Designing a minibinder against DNA-3-methyladenine glycosylase II

A lone tryptophan marks the site studied here on DNA-3-methyladenine glycosylase II from Klebsiella pneumoniae. It shares this surface with a phenylalanine, several leucines and a scattering of charged and polar groups.

Target sequence: MVLLPWTPPYDWAWMVGFLQARAVAGVERFHDGGYSRSFGVEGHRGLIHLAPDEEAQGLRVTLSPGLQPVAEICYARIGQLFDLACDPRQVARTLGDLAQARPGLRLPGALDAFEQAVRAVLGQLVSVAMAARLTAKVAAGWGEPLAEAPGYVLFPTPKACPGPIRRR

Starting binder, a helical design of 84 residues: MSEEEEKFKEVLREFFEVQEEVDSNPNMSKDEKKRHVKRLVAYIRAHKGDPDFIFDFISLLRGKYPDNPQAQEFFRMLFLFLLE

In silico complex, binder last:
Amino acid sequence: MVLLPWTPPYDWAWMVGFLQARAVAGVERFHDGGYSRSFGVEGHRGLIHLAPDEEAQGLRVTLSPGLQPVAEICYARIGQLFDLACDPRQVARTLGDLAQARPGLRLPGALDAFEQAVRAVLGQLVSVAMAARLTAKVAAGWGEPLAEAPGYVLFPTPKACPGPIRRR
Amino acid sequence: MSEEEEKFKEVLREFFEVQEEVDSNPNMSKDEKKRHVKRLVAYIRAHKGDPDFIFDFISLLRGKYPDNPQAQEFFRMLFLFLLE
């Protein structure tokens, strides 16, 4: 377990509301203990578990054993998704009253560029809720099951989704 | 589907034009940057009523320019104005 710090304030409730509305069943899940999702990078795969720790001012992150070889990549991607590098003082200096209206707001990011591109393309065509359902169908149809975590699939890679070129 | 795709392409074109104007002038004042971003927000709202897909697009682009502080500031400003 590793603590990934943030500079307070952090509006976790707002971030959860935003991300949960977009949550892809079978890939990620918000729950009372935090957030869990499948992840794969550089041939390694597993689960990410994270939860906010307000006392320590950061995200407590647990990676399953399959992700330990790429732990630093995972931490960087989590930092991008949750906007952990944001300095609210710098934002307030730059944006003034605009930032002061939402002092703990962070910009949602992405763990994976291809996954986020799929989500964004579907989101231009339909509502947020429908895009999440369609993306879940993509994951169910082309995602690899994660053997160590029944009920989870990996979000597909470009090689898995497109037609015959990627199958040779 | 074609109409929605054309609207998306138009919004992206305007997005990148404004981003280039801001990025090409490193001495641009904060107020001038805000005016450019407000113009883009008005354009987005005129072409699409719901900014949700733009938020998802911003999430994607933040990863494309991870080491560009001006781009990250632009994305944050745009995001915040769209939430107003």

The binder meets the target mainly through its third and fourth helices. Each trial mutates the working design, meaning the best binder so far. Every structure, and every gain, loss or tie in binding, is estimated by computation rather than measured.

1. Q: Is the Phe8→Val/Arg62→Lys variant affinity-enhancing, affinity-reducing or neutral? A: Affinity-enhancing, by prediction. On helix 3, Lys62 keeps the arginine's salt bridge to target Asp83 and its hydrogen bond to the backbone of target Leu107. It also bonds to the backbone of target Gln80 and meets target Gly109, so the slimmer cation may fit this spot better. Val8 on helix 1 touches target Gln124 as the phenylalanine did, and binder Phe57 gains contact with target Ala120. Both mutations are carried forward.

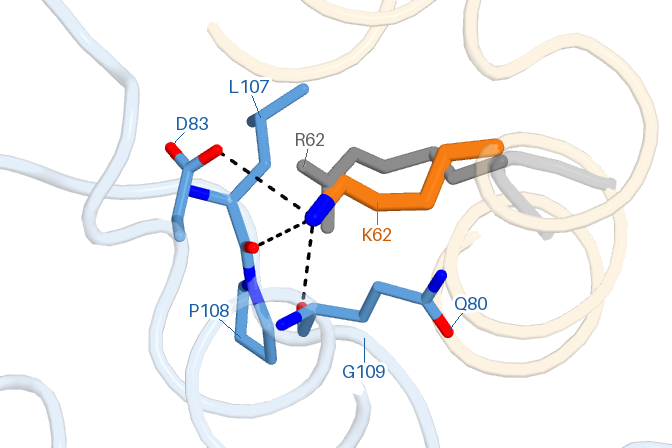
Arg62→Lys near target Gln80, Asp83, Leu107 and Gly109, with the old side chain gray, the new one orange and target residues blue. Only one of the repeated predictions is pictured each time, with dashes for its possible hydrogen bonds; the text follows the consensus of the predictions, so the two can differ.

2. Q: Does Phe53→Asn/Phe55→His/Ser59→Val/Phe81→Trp give better affinity than the working design has? A: No, far poorer predicted affinity. In the working design, Phe53, Phe55 and Phe81 rest on target Gln124, Phe18 and Leu98 respectively, and Ser59 hydrogen-bonds to the backbone of target Pro108. Valine has no hydroxyl for such a bond, but the variant cannot be placed reliably on the target, so the cause stays open.

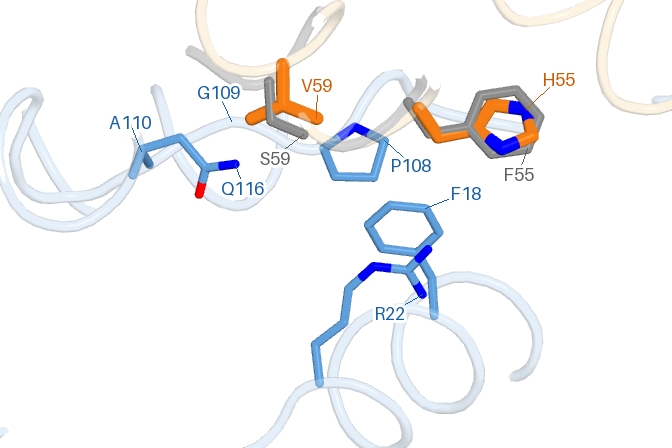
Ser59→Val and Phe55→His with target Phe18, Pro108, Gly109 and Gln116.

3. Q: Could you check whether the Glu5→Asn/Ser59→Arg/Lys62→Leu/Phe79→Tyr version binds better than the working design? A: It is predicted to be a much poorer binder. No dependable complex emerges. Leucine cannot keep Lys62's salt bridge, arginine is far bulkier than Ser59, and tyrosine adds a hydroxyl where Phe79 of helix 4 nestles among target Trp14, Phe18, Leu105, Leu107 and Pro108. Any of these could hurt, while Glu5 only grazes target Leu125.

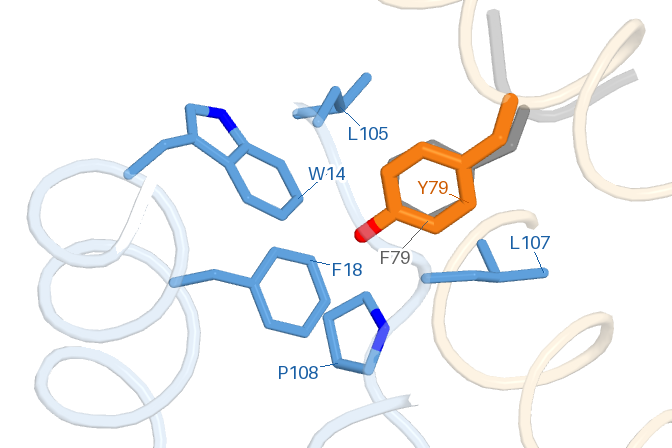
Phe79→Tyr among target Trp14, Phe18, Leu105, Leu107 and Pro108.

4. Q: Does Phe16→Asp/Phe81→Val make this a better binder? A: No, a far worse one in the model. Its position on the target is uncertain. Valine may be too short to cover target Leu98 as Phe81 does. Phe16 on helix 1 has no lasting target contact, so any harm from a charge there might come through the binder's own fold.

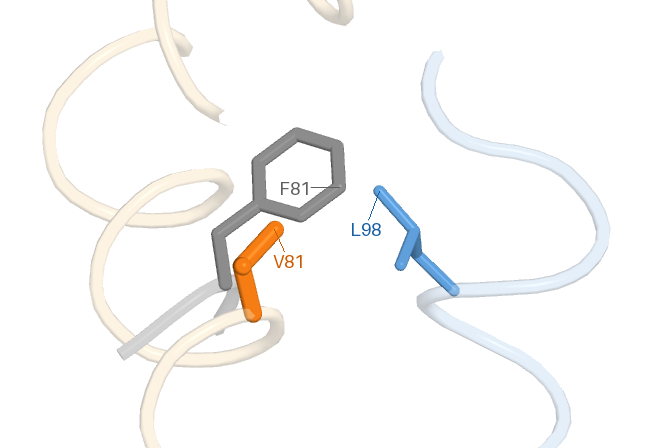
Phe81→Val beside target Leu98.

5. Q: Is Glu5→Lys/Phe55→Met likely to hurt the interaction? A: Yes, it is predicted to. Lys5 loses the glutamate's faint touch on target Leu125. Met55 still lies against target Phe18, though a flexible chain may suit that ring less well than another ring does. Nearby, binder Phe53 replaces Phe57 against target Ala120. Neither mutation is kept.

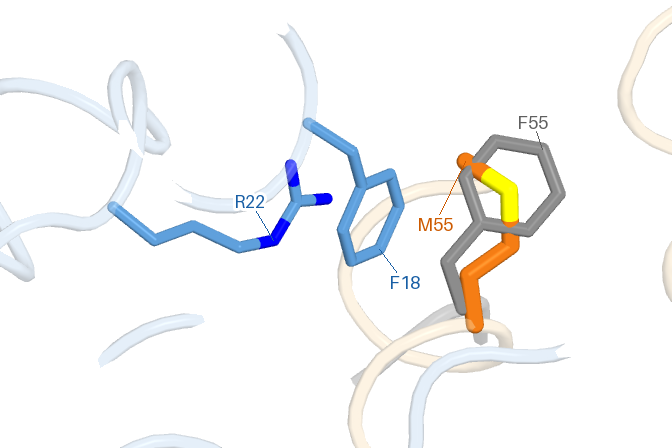
Phe55→Met with target Phe18 and Arg22.

6. Q: How would you classify Glu73→Asp/Leu80→Val: affinity-enhancing, affinity-reducing or neutral? A: Strongly affinity-reducing, as computed. Both mutations shorten side chains on helix 4, where Glu73 meets target Thr94 and Leu80 sits among target Leu95, Leu98 and Leu105. The shorter versions may fail to reach, though there is no trustworthy bound structure to confirm it.

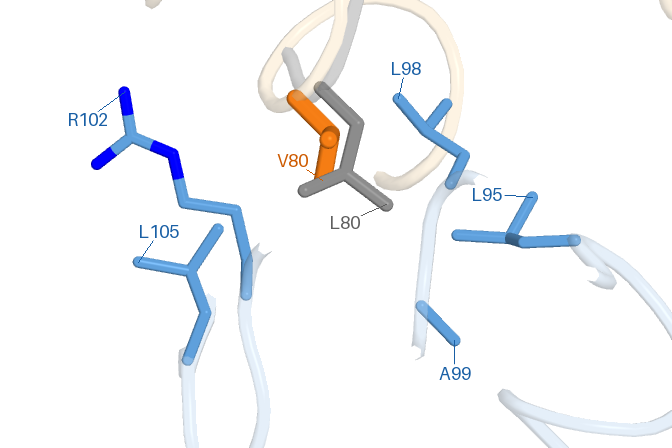
Leu80→Val facing target Leu95, Leu98 and Leu105.

7. Q: Does Lys30→Val/Asp56→Pro/Met77→Ala/Leu80→Phe improve on the working design's affinity? A: No, predicted affinity is poorer. Pro56 gives up the aspartate's salt bridge to target Arg22 and may strain helix 3. Ala77 scarcely reaches target Leu95, which the methionine covers, and Val30, like the lysine, only skims target Thr94. Phe80 adds target Val91 and Ala99 to the leucine's contacts, but the set as a whole loses and is dropped.

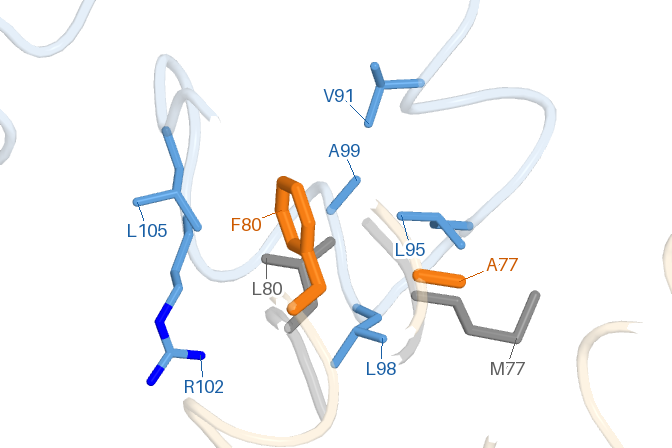
Leu80→Phe and Met77→Ala with target Val91, Leu95, Leu98, Ala99 and Leu105.

8. Q: Would you say the Arg39→Glu/Phe57→Tyr version is a better binder than the working design? A: Yes, it is predicted to be the better binder. Tyr57 on helix 3 keeps the ring against target Ala120 and now also touches and hydrogen-bonds to target Gln124. Binder Glu5 settles against target Leu125. Position 39 on helix 2 has no stable target contact before or after, so the new hydroxyl is the likelier cause, although it is not tested alone. Both mutations join the working design.

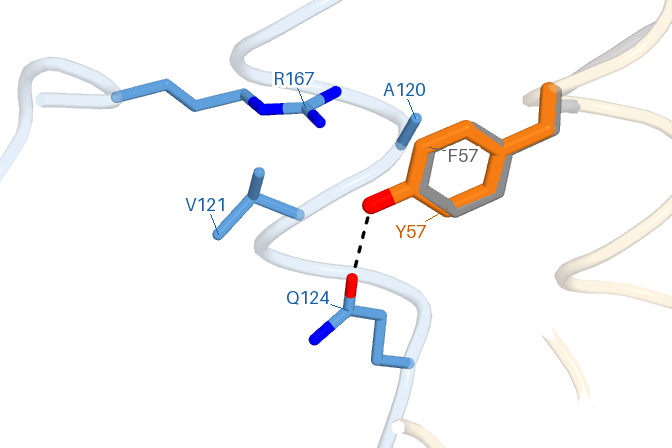
Phe57→Tyr near target Ala120, Val121 and Gln124.

9. Q: Does Ser59→Ile/Met77→Ala make a better binder? A: No, a much worse one by prediction. Ser59 lies close against target Pro108, Gly109 and Gln116, where a branched side chain without a hydroxyl may fit badly. Alanine also removes most of the side chain that covers target Leu95. With no credible placement for the variant, both explanations are inferences.

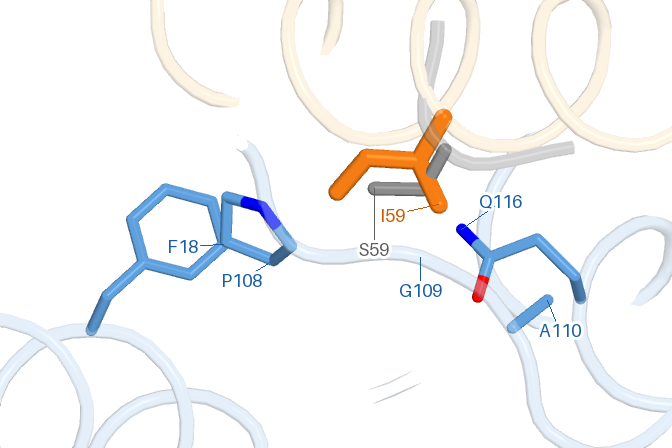
Ser59→Ile with target Phe18, Pro108, Gly109 and Gln116.

10. Q: Can you tell whether Asp56→Pro/Tyr57→His/Gln70→Asn/Met77→Ala is likely to hurt the interaction? A: Yes, the model suggests it does. Proline again forfeits the salt bridge to target Arg22, a plausible cost. His57 keeps the hydrogen bond to target Gln124 but no longer packs against it. Ala77 still contacts target Leu95, although binder Arg76 loses that contact, and position 70 has no steady partner either way.

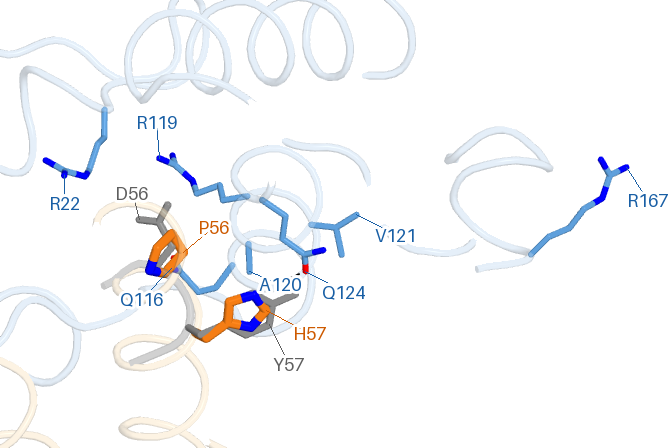
Asp56→Pro and Tyr57→His with target Arg22, Gln116, Ala120 and Gln124.

11. Q: Does Phe53→Val/Ser59→Ile count as affinity-enhancing, affinity-reducing or neutral? A: Sharply affinity-reducing, in the prediction. Val53 retains contact with target Gln124. Ile59 presses against target Phe18, Pro108, Gly109 and Gln116, but the serine's hydrogen bond is gone, and binder Lys62 lets go of target Gln80 and Gly109. Extra bulk seems a poor trade for a polar fit against this target loop.

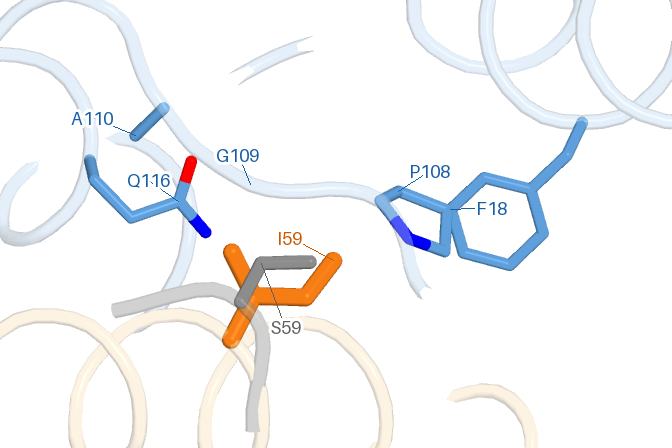
Ser59→Ile beside target Pro108, Gly109, Phe18 and Gln116.

12. Q: Does Ser59→Val/Met77→Leu give higher affinity than the working design has? A: No, far lower computed affinity. Leu77 stays on target Leu95, while Val59 touches target Pro108 without bonding to its backbone. Helix 3 also loses the salt bridge from Asp52 to target Arg22, the contact of Ile58 with target Leu107 and that of Leu60 with target Ala113. Even a modest branch at position 59 may unseat the helix.

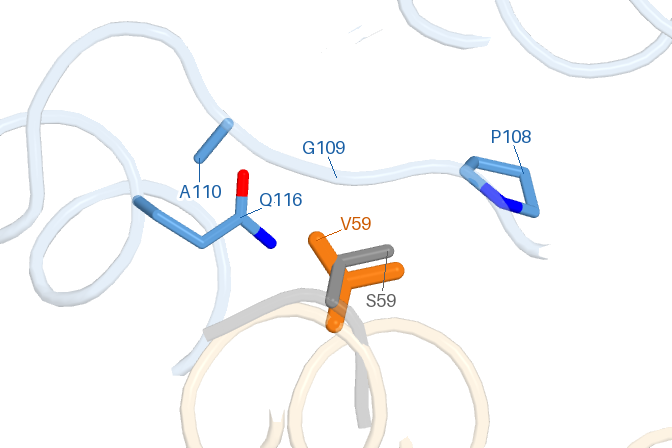
Ser59→Val with target Pro108, Gly109, Ala110 and Gln116.

13. Q: Could you check whether the Glu73→Lys/Leu80→Phe version outdoes the working design? A: It is expected to be a far poorer binder. No reliable bound arrangement is found. In the working design, Glu73 brushes target Thr94 and Leu95, and Leu80 lies on target Leu98 and Leu105. Since Phe80 is accommodated in trial 7, suspicion falls on the charge reversal, though Glu73's light contacts do not explain so large a loss.

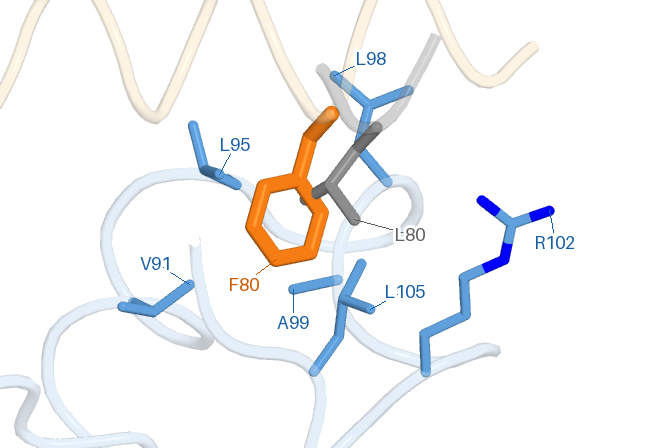
Leu80→Phe among target Val91, Leu95, Leu98, Ala99 and Leu105.

14. Q: Does Lys30→Val/Phe53→Val/Phe75→His/Leu80→Phe make this a better binder? A: Yes, it is predicted to. Phe80 keeps the leucine's hold on target Leu98 and Leu105 and extends to target Val91, Leu95 and Ala99, plausibly filling this nonpolar patch more fully. Val30 loses a hydrogen bond to the backbone of target Thr94, but Lys34, also on binder helix 2, gains one. Val53 still meets target Gln124, and His75 grazes target Leu107 as its predecessor did. All four mutations are carried forward and share the credit.

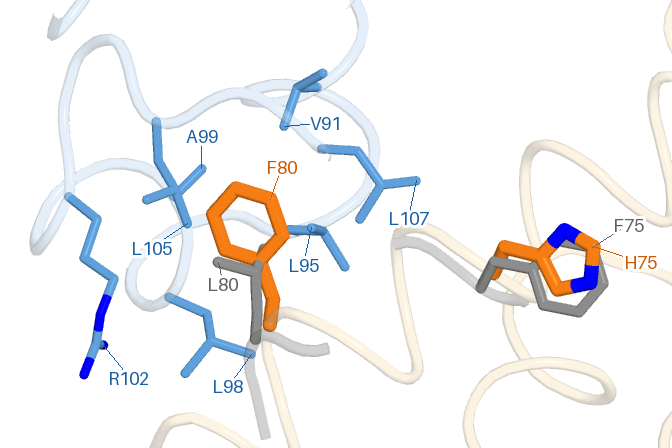
Leu80→Phe and Phe75→His with target Val91, Leu95, Leu98, Leu105 and Leu107.

15. Q: Is Met77→Ala/Phe81→Leu likely to hurt the interaction? A: Yes, it is predicted to hurt it badly. Ala77 keeps only a glancing touch on target Leu95 and Leu98. Leu81 still meets target Leu98, but with a smaller surface than the ring offers, and binder Lys62 loses target Gly109. Thinning this face of helix 4 probably leaves the target's leucines less well covered.

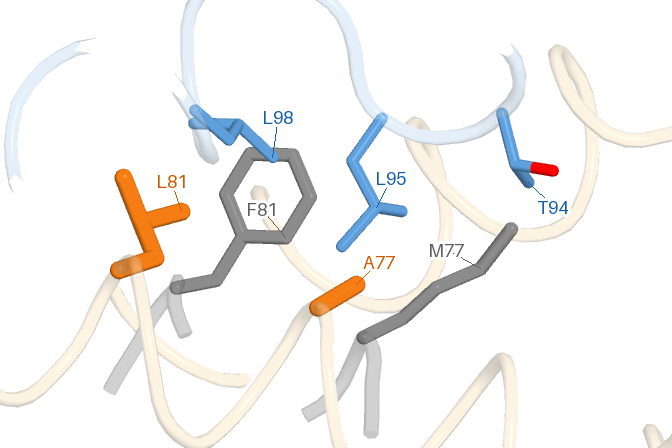
Met77→Ala and Phe81→Leu opposite target Thr94, Leu95 and Leu98.

16. Q: Is Lys64→Leu/Glu84→Gln affinity-enhancing, affinity-reducing or neutral? A: About neutral, as modelled. Leu64 on helix 3 gains a contact with target Ala113 that the lysine lacks, while binder Lys62 loses its hydrogen bond to target Gln80, so the effects may cancel. At the binder's tail, Gln84 rests on target Leu98 just as the glutamate does. The working design stays unchanged.

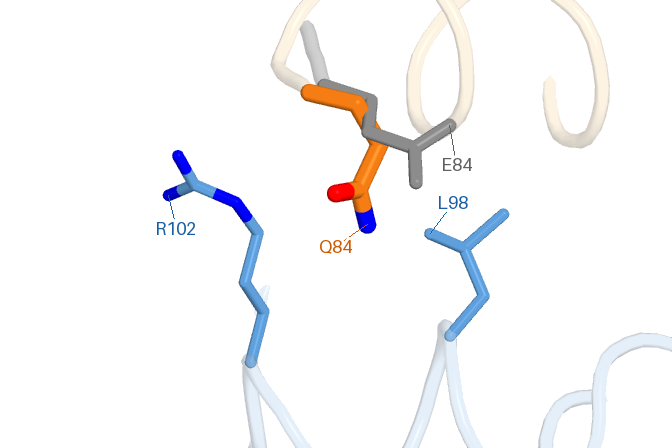
Glu84→Gln near target Leu98 and Arg102.

17. Q: Does Asp56→Thr/Glu73→Gln give better affinity than the working design has? A: No, poorer predicted affinity. Thr56 keeps the backbone hydrogen bond with target Gln116 and the contact with target Ala120, and adds target Arg119. Being uncharged, however, it loses the salt bridge to target Arg22, as proline does, which may account for the drop. Gln73 remains against target Thr94, while binder Lys62 slips off target Gly109.

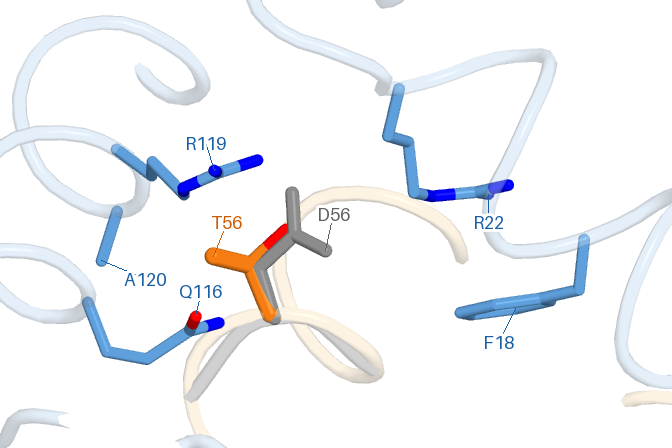
Asp56→Thr with target Arg22, Gln116, Arg119 and Ala120.

The best design overall comes from trial 14 and carries Phe8→Val/Lys30→Val/Arg39→Glu/Phe53→Val/Phe57→Tyr/Arg62→Lys/Phe75→His/Leu80→Phe. It is predicted to bind far better than the starting design, and its interface is modelled with confidence.

Final sequence: MSEEEEKVKEVLREFFEVQEEVDSNPNMSVDEKKRHVKELVAYIRAHKGDPDVIFDYISLLKGKYPDNPQAQEFHRMLFFFLLE

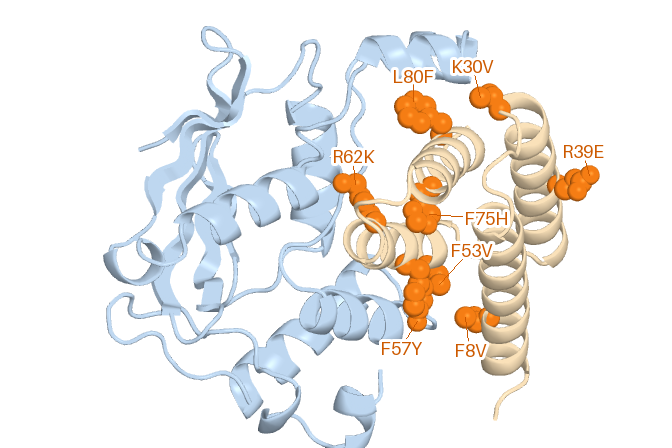
The whole final complex, with the target pale blue, the binder pale orange and side chains that differ from the start shown as orange spheres.

So what does this target want? Because the mutations always come in groups, the preferences at single positions are inferred. On binder helix 3, the predictions favor precise polar partners: acidic Asp52 and Asp56 for target Arg22, small Ser59 for the backbone of target Pro108, Lys62 for target Asp83 and the nearby backbone, and Tyr57 for target Gln124. Phe55 supplies a ring against target Phe18.

On helix 4 they favor large nonpolar side chains: Phe79 beside target Trp14, Phe80 across the leucine-rich patch, Met77 on target Leu95 and Phe81 on target Leu98. Binder Arg76, never varied, also pairs with target Asp83. Binder positions 8 and 53 accept valine, and 64 and 84 appear tolerant.

The predictions argue most consistently against a branched or bulky residue at binder position 59. They also disfavor designs that remove the charge at 56, shrink 77, 80 or 81, or replace Glu73, although the contacts leave that last pattern unexplained.